# Design review: an antibody Fv against a peptidase S24/S26 domain protein

Target, Peptidase S24/S26A/S26B/S26C domain-containing protein (its residues carry no prefix below): MARGDRVLGWFPVRRVRVRGPSMAPTLADGDVVVVRRSRMPAAGDVVLVRWTSRPGQLSVKRAVRPVDGGWFVLGDNEFGSTDSRELGPAEVLGVVPWRLWPRPRRLPARTPR

Starting design, an antibody Fv (H: heavy chain, L: light chain, each numbered sequentially): VH: QVQLVQSGAEVKKPGSSVKVSCKASGGTSNNLDISWVRQAPGQGLEWMGWIISELGKTNYAQKFQGRVIITADESSNTAYMELNSLKSEDTAVYYCAKFEFPTKKKKGKKPFPRSVIWGQGTMVTVSS VL: DIVLTQTPLSLPVSLGDQASISCRSSQSLLHSNGNTRLHWYLQKPGQSPKLLIYKASNRASGVPDRFSGSGSGTDFTLKISRVEAEDLGVYFCSQGPGLTGTTFGAGTKLELK

In silico complex, binder last:
């Protein structure tokens, strides 16, 4: 992780608020999720990422496959997501196993139908 | 560097089905994230659907919902588009298309290229 | 559903002319993150479409700098500063996720007078 970036710096687990519609229906705008620091997700994991092409922008996406420079990631809302199809590889900062708010729920390892 | 090679032209009767193949070769990854677009003679392009093969996820344009089936066979690196209950207005050239995302980048080079790879097209003619 | 309306449908030119092609969207294409999902393609007779401009104003790989795209919101323009013979064909605007898009304009045929 970047040393000057404090998103997941010293803490192994953090809460993150979801912004935008990109992970609908899995996650909605305003949902609060748990992020566990990890650079090694599995395909299908929900992940917190940083974009090389847009430094300082963080996103919650679904990991699809490793690529040169990070991971190819997609939003579950295929039409409402700006993701690797447009931004290229993303650096995975952590995995997102749970939504905490509005109601605690384990997140599925693949996109809902 | 990636190439998409589609199956040959087909002539079909109304009410039948067609299955067009799109084989990917020459790329640095085995993904089959394929979009399908058709073009009726003398007309514009019409998106039909796509598949994200590693997630097993498809999305179909509303117009084709219930008639189109898009699949992928990773062992043969081939995607398929099947269109059922053919009508004369389904006469078109059918294209597959792919965003190529290299698995390795050259150090010190500009960011990964922005391009879309298209198959050569498959003419499907539906006539009685 | 989003409708893209191109004007003109036919644009006769002489070589060396400046050409300008318009694409109007029935809805704003400005995404909440500032991303604009409007792309331009050229299709020459008997060929597959070729990406020229992505995200309103960015030239695709290998596209000459005489091509430029502009606009935001609902009104977009493709300009060719000096038409060459290789530029003749049908130009489509496209909108949607990825660079192929999911909605296409009807096309503008650039042809010699």
């Amino acid at each position: 992780m970047a040393r000057g970036d404090r998103v997941l710096g010293w803490f192994p687990v953090r809460r993150v608020r979801v912004r935008g519609p990109s992970m609908a229906p899995t996650l909605a705008d305003g949902d609060v999720v748990v992020v566990r620091r990890s650079r090694m997700p599995a395909a299908g994991d929900v992940v917190l990422v940083r974009w090389t092409s847009r430094p300082g922008q963080l996103s919650v996406k679904r990991a699809v496959r490793p690529v040169d420079g990070g991971w190819f990631v997609l939003g579950d809302n295929e039409f409402g997501s700006t993701d690797s199809r447009e931004l290229g590889p993303a650096e995975v900062l952590g995995v997102v196993p749970w939504r905490l708010w509005p109601r605690p729920r384990r997140l599925p390892a693949r996109t809902p139908r | 560097q990636v190439q998409l090679v589609q199956s040959g032209a087909e002539v079909k009767k109304p009410g039948s089905s067609v299955k067009v193949s799109c084989k990917a070769s020459g790329g640095t990854s085995n993904n089959l994230d394929i979009s399908w677009v058709r073009q009726a003679p003398g007309q514009g392009l019409e998106w039909m659907g796509w598949i994200i093969s590693e997630l097993g996820k498809t999305n179909y344009a509303q117009k084709f919902q219930g008639r189109v089936i898009i699949t992928a066979d990773e062992s043969s690196n081939t995607a398929y588009m099947e269109l059922n209950s053919l009508k004369s207005e389904d006469t078109a050239v059918y294209y597959c298309a792919k965003f190529e995302f290299p698995t390795k980048k050259k150090k010190g080079k500009k960011p990964f290229p922005r391009s879309v790879i298209w198959g050569q097209g498959t003419m499907v003619t539906v006539s009685s | 559903d989003i409708v893209l309306t191109q004007t003109p449908l036919s644009l006769p030119v002489s070589l060396g002319d400046q050409a300008s092609i318009s694409c109007r969207s029935s809805q704003s294409l400005l995404h909440s993150n500032g991303n604009t999902r409007l792309h331009w393609y050229l299709q020459k007779p008997g060929q597959s479409p070729k990406l020229l401009i992505y995200k309103a104003s960015n030239r695709a790989s290998g596209v000459p700098d005489r091509f430029s795209g502009s606009g935001s919101g609902t009104d977009f323009t493709l300009k060719i500063s000096r038409v060459e013979a290789e530029d003749l064909g049908v130009y489509f605007c496209s909108q949607g996720p990825g660079l192929t898009g999911t909605t296409f304009g009807a096309g503008t045929k650039l042809e010699l007078k």

Every structure and binding effect described here was computed, not measured, and may be wrong.

## H:F112W with L:G98N

With H:F112W and L:G98N in place, predicted binding rose, and both mutations were carried forward. H:F112, in CDR-H3, had packed against L87 and G88; the tryptophan packed against P89 instead. In CDR-L3, L:G98 had used its backbone to hydrogen-bond E86, whereas L:N98 hydrogen-bonded R85. Asparagine brought a polar side chain that glycine lacks, which may have helped beside a charged arginine. The two mutations came together, so this mutant could not say which one mattered.

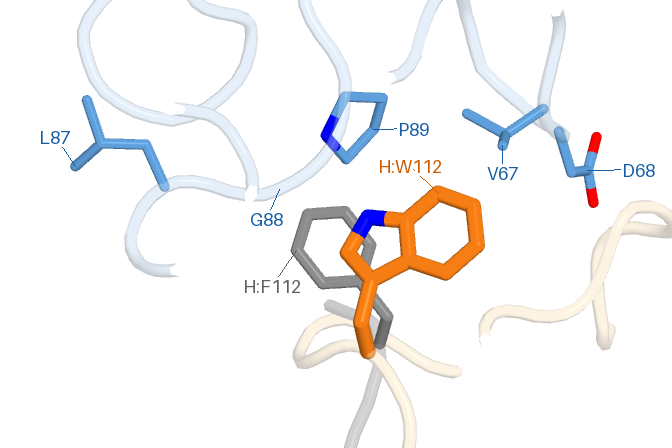
Close-up of H:F112W with target residues V67, D68, L87, G88 and P89; the old side chain is gray, the new one orange and the target's residues blue. Each close-up shows one of several predicted models, with close polar atoms joined by dashes; the text follows the consensus of the predictions, so the two can differ.

## H:I52L

Of the two, the working design and the H:I52L mutant, the better predicted binder was the working design, by a large margin. H:I52 sat in CDR-H2 and packed against L74. With leucine there, the model showed no contact it could place with confidence. Leucine is as hydrophobic as isoleucine and the same size, so the likely problem was shape: isoleucine branches next to the backbone, leucine one carbon further out. Isoleucine stayed.

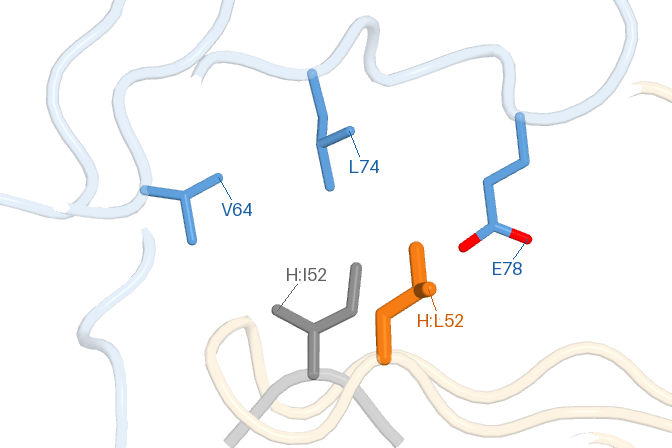
Close-up of H:I52L with target residues V64, L74 and E78.

## H:N31F

Summary for H:N31F: a neutral change in predicted binding. This CDR-H1 residue packed against R65 as asparagine and did the same as phenylalanine. Elsewhere, L:K55 gained a hydrogen bond to the backbone of E86, with no visible benefit to the ranking. The unchanged contact with R65 fits the flat result, and suggests that an aromatic ring added little here. The working design kept H:N31.

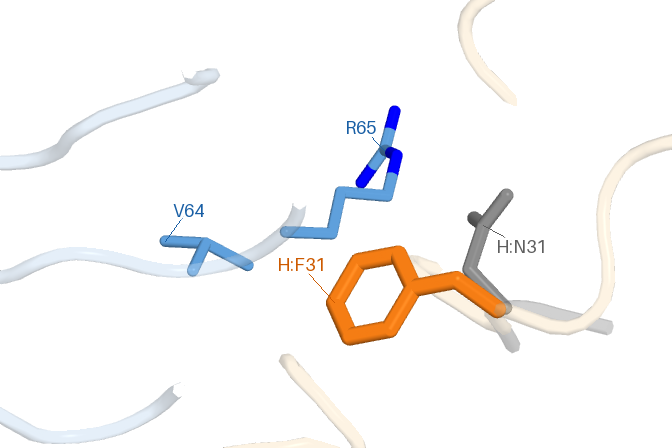
Close-up of H:N31F with target residues V64 and R65.

## H:D33E with H:E54V

With H:D33E and H:E54V in place, predicted binding rose, and both mutations joined the working design. In CDR-H1, H:D33 had formed a salt bridge with R65, and the longer glutamate kept it. In CDR-H2, H:E54 had made its own salt bridge with R65 while packing against V64; valine gave up the first and kept the second.

The surroundings shifted too. H:F101 packed against V67 and H:R114 hydrogen-bonded the backbone of E86, but H:K98 came close to the like-charged R65 and H:L55 lost its packing on V64. A plausible reading is that one acid was enough for R65, leaving position 54 free to offer V64 a hydrophobic partner. The mutations were not separated, so that remains a guess.

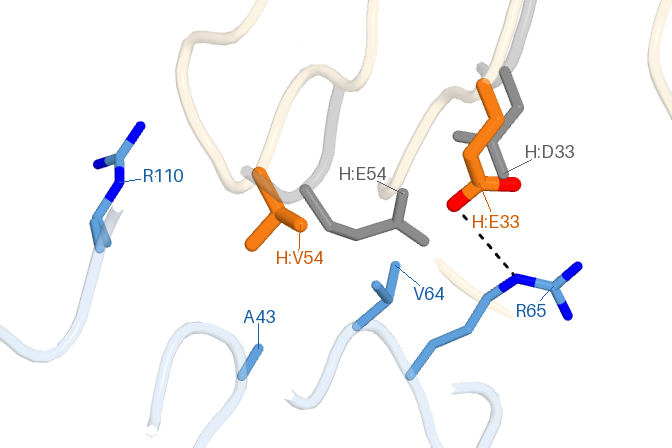
Close-up of H:E54V and H:D33E with target residues A43, V64, R65 and R110.

## H:L55I

Of the two, the working design and the H:L55I mutant, the better predicted binder was the working design. H:L55, in CDR-H2, packed against R62. Isoleucine packed against V64 and R110 instead, and H:W112 picked up packing on G88. On paper that was more contact, not less, so the contacts do not explain the drop. Leucine stayed.

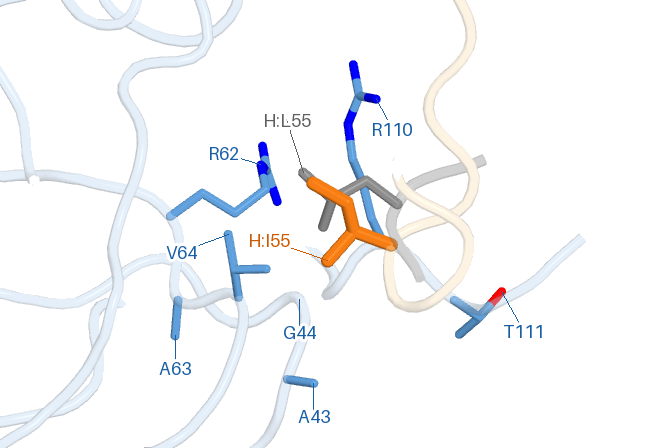
Close-up of H:L55I with target residues A43, G44, R62, A63, V64, R110 and T111.

## H:N59R with L:R37K

Summary for H:N59R with L:R37K: a setback in predicted binding. In CDR-H2, H:N59 had hydrogen-bonded and packed against E78, and arginine replaced that with a salt bridge to the same residue. In CDR-L1, L:R37 had been busier: its side chain hydrogen-bonded the backbone of F79 and S81 and formed a salt bridge with E86. L:K37 kept none of these and sat near the like-charged R85.

H:K57 gained a salt bridge with E78, and L:H31 packed against F79 and G80. Against that, H:I52 lost its packing on L74, H:K57 its hydrogen bond to the backbone of D76, and H:K105 its backbone hydrogen bond to D68. Lysine can form fewer hydrogen bonds than arginine, so the light-chain swap is a reasonable suspect, though the pair was tested only together. Neither mutation was kept.

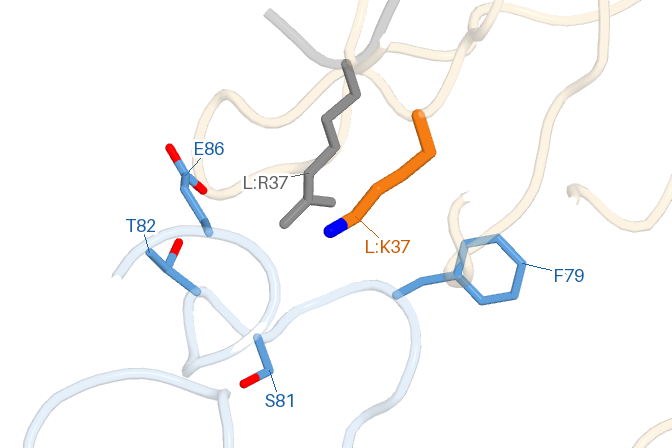
Close-up of L:R37K with target residues F79, S81, T82 and E86.

## H:F101L

With H:F101L in place, predicted binding stayed level. The phenylalanine, in CDR-H3, packed against V67, F72, G88 and P89. Leucine reached only R65 and F72, and L:N35 lost its packing on E86. Since the narrower contact cost nothing visible, the aromatic ring was probably not essential here. The working design kept H:F101.

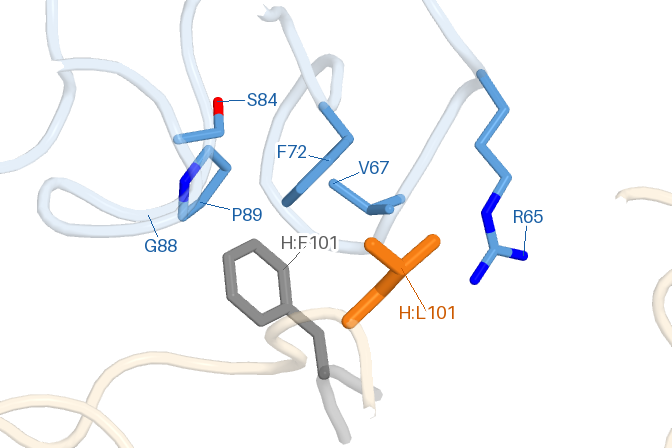
Close-up of H:F101L with target residues R65, V67, F72, S84, G88 and P89.

## H:L55Q with L:H31Q

Of the two, the working design and the mutant carrying H:L55Q and L:H31Q, the better predicted binder was the working design, by a large margin. H:L55 lost its packing on R62, with no confident contact for the glutamine. L:H31, in CDR-L1, had made only slight contact with F79, G80 and T82, and L:Q31 made none that could be trusted. Swapping a hydrophobic side chain for a polar one at H:55 may account for much of the loss, but the pairing leaves this open. Both mutations were dropped.

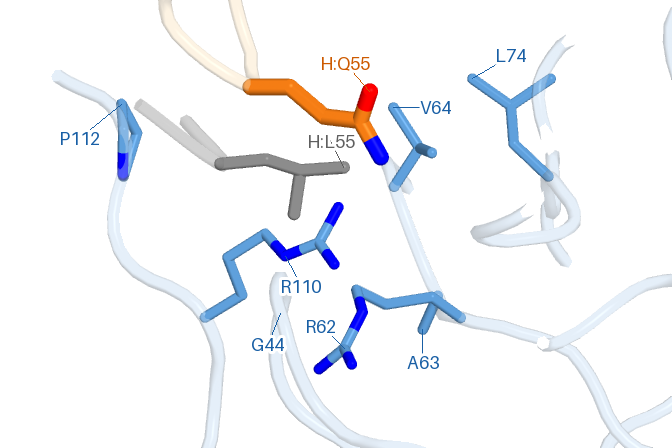
Close-up of H:L55Q with target residues G44, R62, A63, V64, L74, R110 and P112.

## H:I52V

Summary for H:I52V: an improvement in predicted binding, and the valine was carried forward. It kept the packing on L74 that isoleucine had made, while L:N35 lost its contact with E86. Valine is smaller than isoleucine but branches at the same place, which fits the idea that this spot is sensitive to side-chain shape.

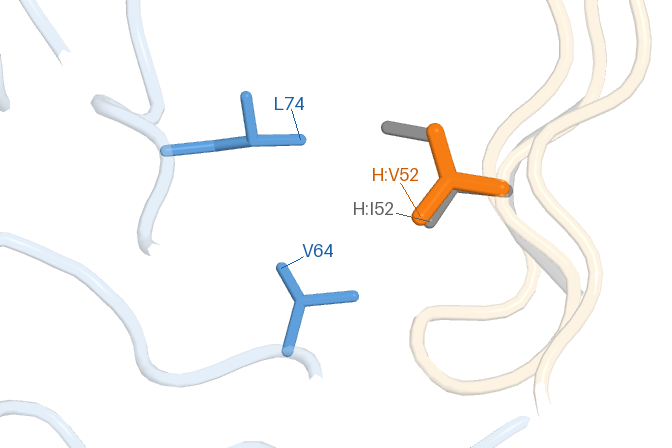
Close-up of H:I52V with target residues V64 and L74.

## H:F101Q with H:K110H

With H:F101Q and H:K110H in place, predicted binding stayed level. H:F101 had packed against V67, F72, G88 and P89; glutamine only grazed V67. H:K110, also in CDR-H3, had no steady contact with the target, and neither did the histidine. H:K98 no longer sat close to the like-charged R65, which might have offset the lost packing. The working design was left unchanged.

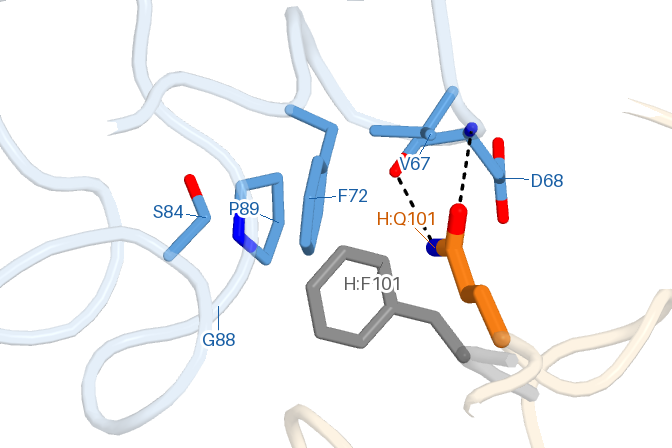
Close-up of H:F101Q with target residues V67, D68, F72, S84, G88 and P89.

## H:K57R

Of the two, the working design and the H:K57R mutant, the better predicted binder was the mutant, and arginine was carried forward. H:K57, in CDR-H2, had been packing against R110. H:R57 formed a salt bridge with E78 and hydrogen-bonded the backbone of G75, though it also came near the like-charged R85. H:L55 lost a backbone hydrogen bond to R110. Arginine's capacity for several polar contacts at once probably outweighed the nearby repulsion.

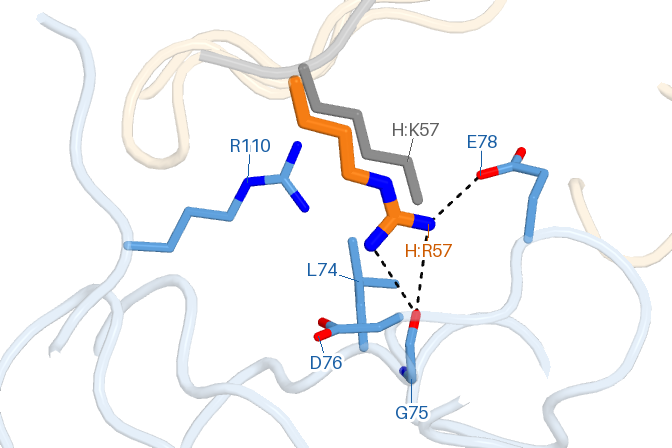
Close-up of H:K57R with target residues L74, G75, D76, E78 and R110.

## L:N98G with L:G101N

Summary for L:N98G with L:G101N: a neutral change in predicted binding. Both lie in CDR-L3. L:N98 lost its hydrogen bond to R85, and the glycine had no steady contact; L:N101 only brushed E78, where L:G101 had touched nothing steadily.

Further away, H:E33 packed against V64, H:E100 formed a salt bridge with R65 and H:W112 packed against T52. In exchange, H:W50 lost packing on E78, H:F99 on F72, and L:H31 its hydrogen bond to T82. These gains and losses may simply have balanced. Neither mutation was kept.

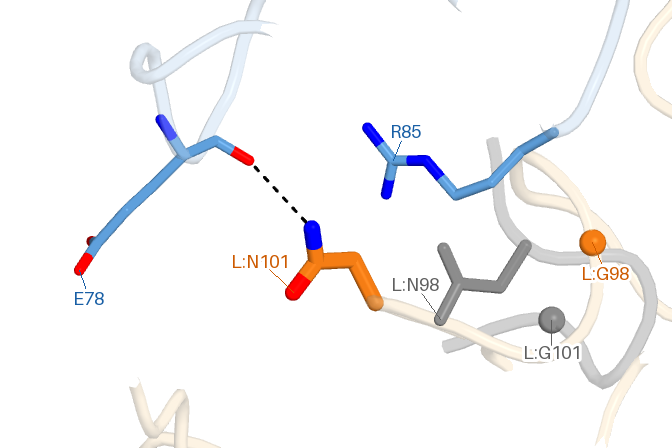
Close-up of L:N98G and L:G101N with target residues E78 and R85.

## H:W112Y with L:N35Y

With H:W112Y and L:N35Y in place, predicted binding fell. H:W112 had packed against S84, R85 and G88, and tyrosine held no steady contact. In CDR-L1, L:N35 had only grazed R54, T82, E86 and L87; L:Y35 packed against all four and hydrogen-bonded R54. Those light-chain gains did not rescue the mutant, so losing the larger tryptophan surface may have been the costlier change. The working design kept both original residues.

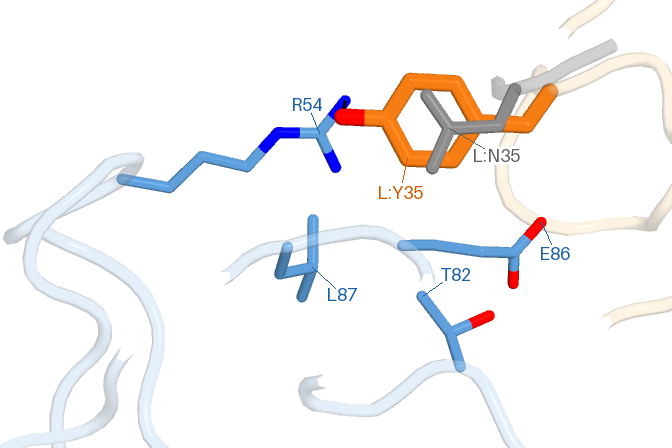
Close-up of L:N35Y with target residues R54, T82, E86 and L87.

## L:N98G

Of the two, the working design and the L:N98G mutant, the better predicted binder was the working design. The hydrogen bond from L:N98 to R85 shrank to a slight touch from the glycine, and L:H31 lost its hydrogen bond to T82. H:N31 gained a hydrogen bond to the backbone of V64, H:E33 packed against V64, and H:E100 formed a salt bridge with R65, yet the ranking still dropped. With no other mutation present, this pointed to L:N98 itself being useful, probably through its polar side chain. Asparagine stayed.

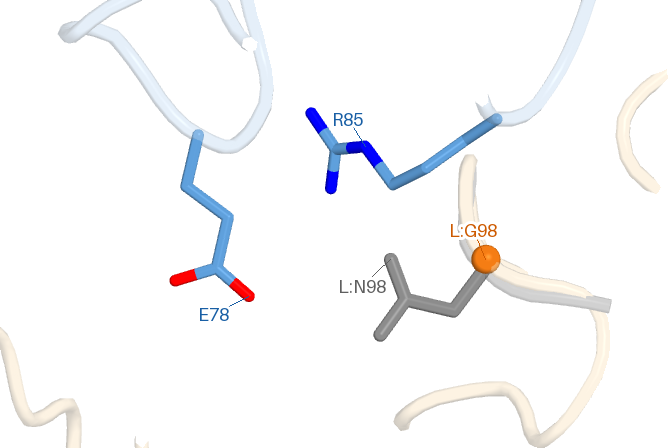
Close-up of L:N98G with target residues E78 and R85.

## The final design

The best design carried H:D33E, H:I52V, H:E54V, H:K57R, H:F112W and L:G98N. It was predicted to bind far better than the start, with moderate confidence in its modelled interface.

Final design: VH: QVQLVQSGAEVKKPGSSVKVSCKASGGTSNNLEISWVRQAPGQGLEWMGWIVSVLGRTNYAQKFQGRVIITADESSNTAYMELNSLKSEDTAVYYCAKFEFPTKKKKGKKPWPRSVIWGQGTMVTVSS VL: DIVLTQTPLSLPVSLGDQASISCRSSQSLLHSNGNTRLHWYLQKPGQSPKLLIYKASNRASGVPDRFSGSGSGTDFTLKISRVEAEDLGVYFCSQGPNLTGTTFGAGTKLELK

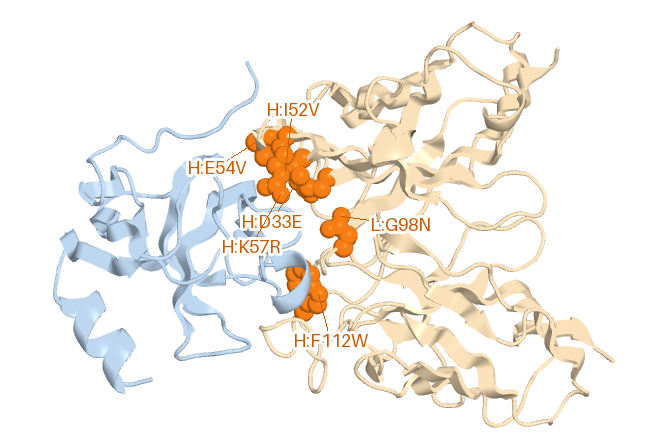
The whole final complex, target pale blue and binder pale orange, with the side chains that differ from the start shown as orange spheres.

## What this target wants from a binder

The predictions favor a compact hydrophobic patch from CDR-H2 against V64 and L74. Position H:52 wants a side chain branched next to the backbone, valine ahead of isoleucine, and leucine should be avoided. H:55 favors leucine; isoleucine ranked worse, and glutamine far worse in a paired test. Valine at H:54 looks good alongside glutamate at H:33, which supplies the acid for R65, but those two were only tested together.

Charge needs matching. Arginine is favored over lysine at H:57, where it can reach E78, and L:37 is best left as arginine for E86 and the backbone of F79 and S81, though its lysine swap was never isolated. R54, R62, R65, R85 and R110 make this a surface where new positive charge needs an acidic partner within reach.

At L:98, asparagine is favored for its contact with R85; glycine lost ground alone but not when paired with L:G101N. Tryptophan at H:112 looks preferable to phenylalanine or tyrosine, on paired evidence only. H:31 and H:101 tolerated quite different side chains, so they are better places to adjust other properties than to seek affinity.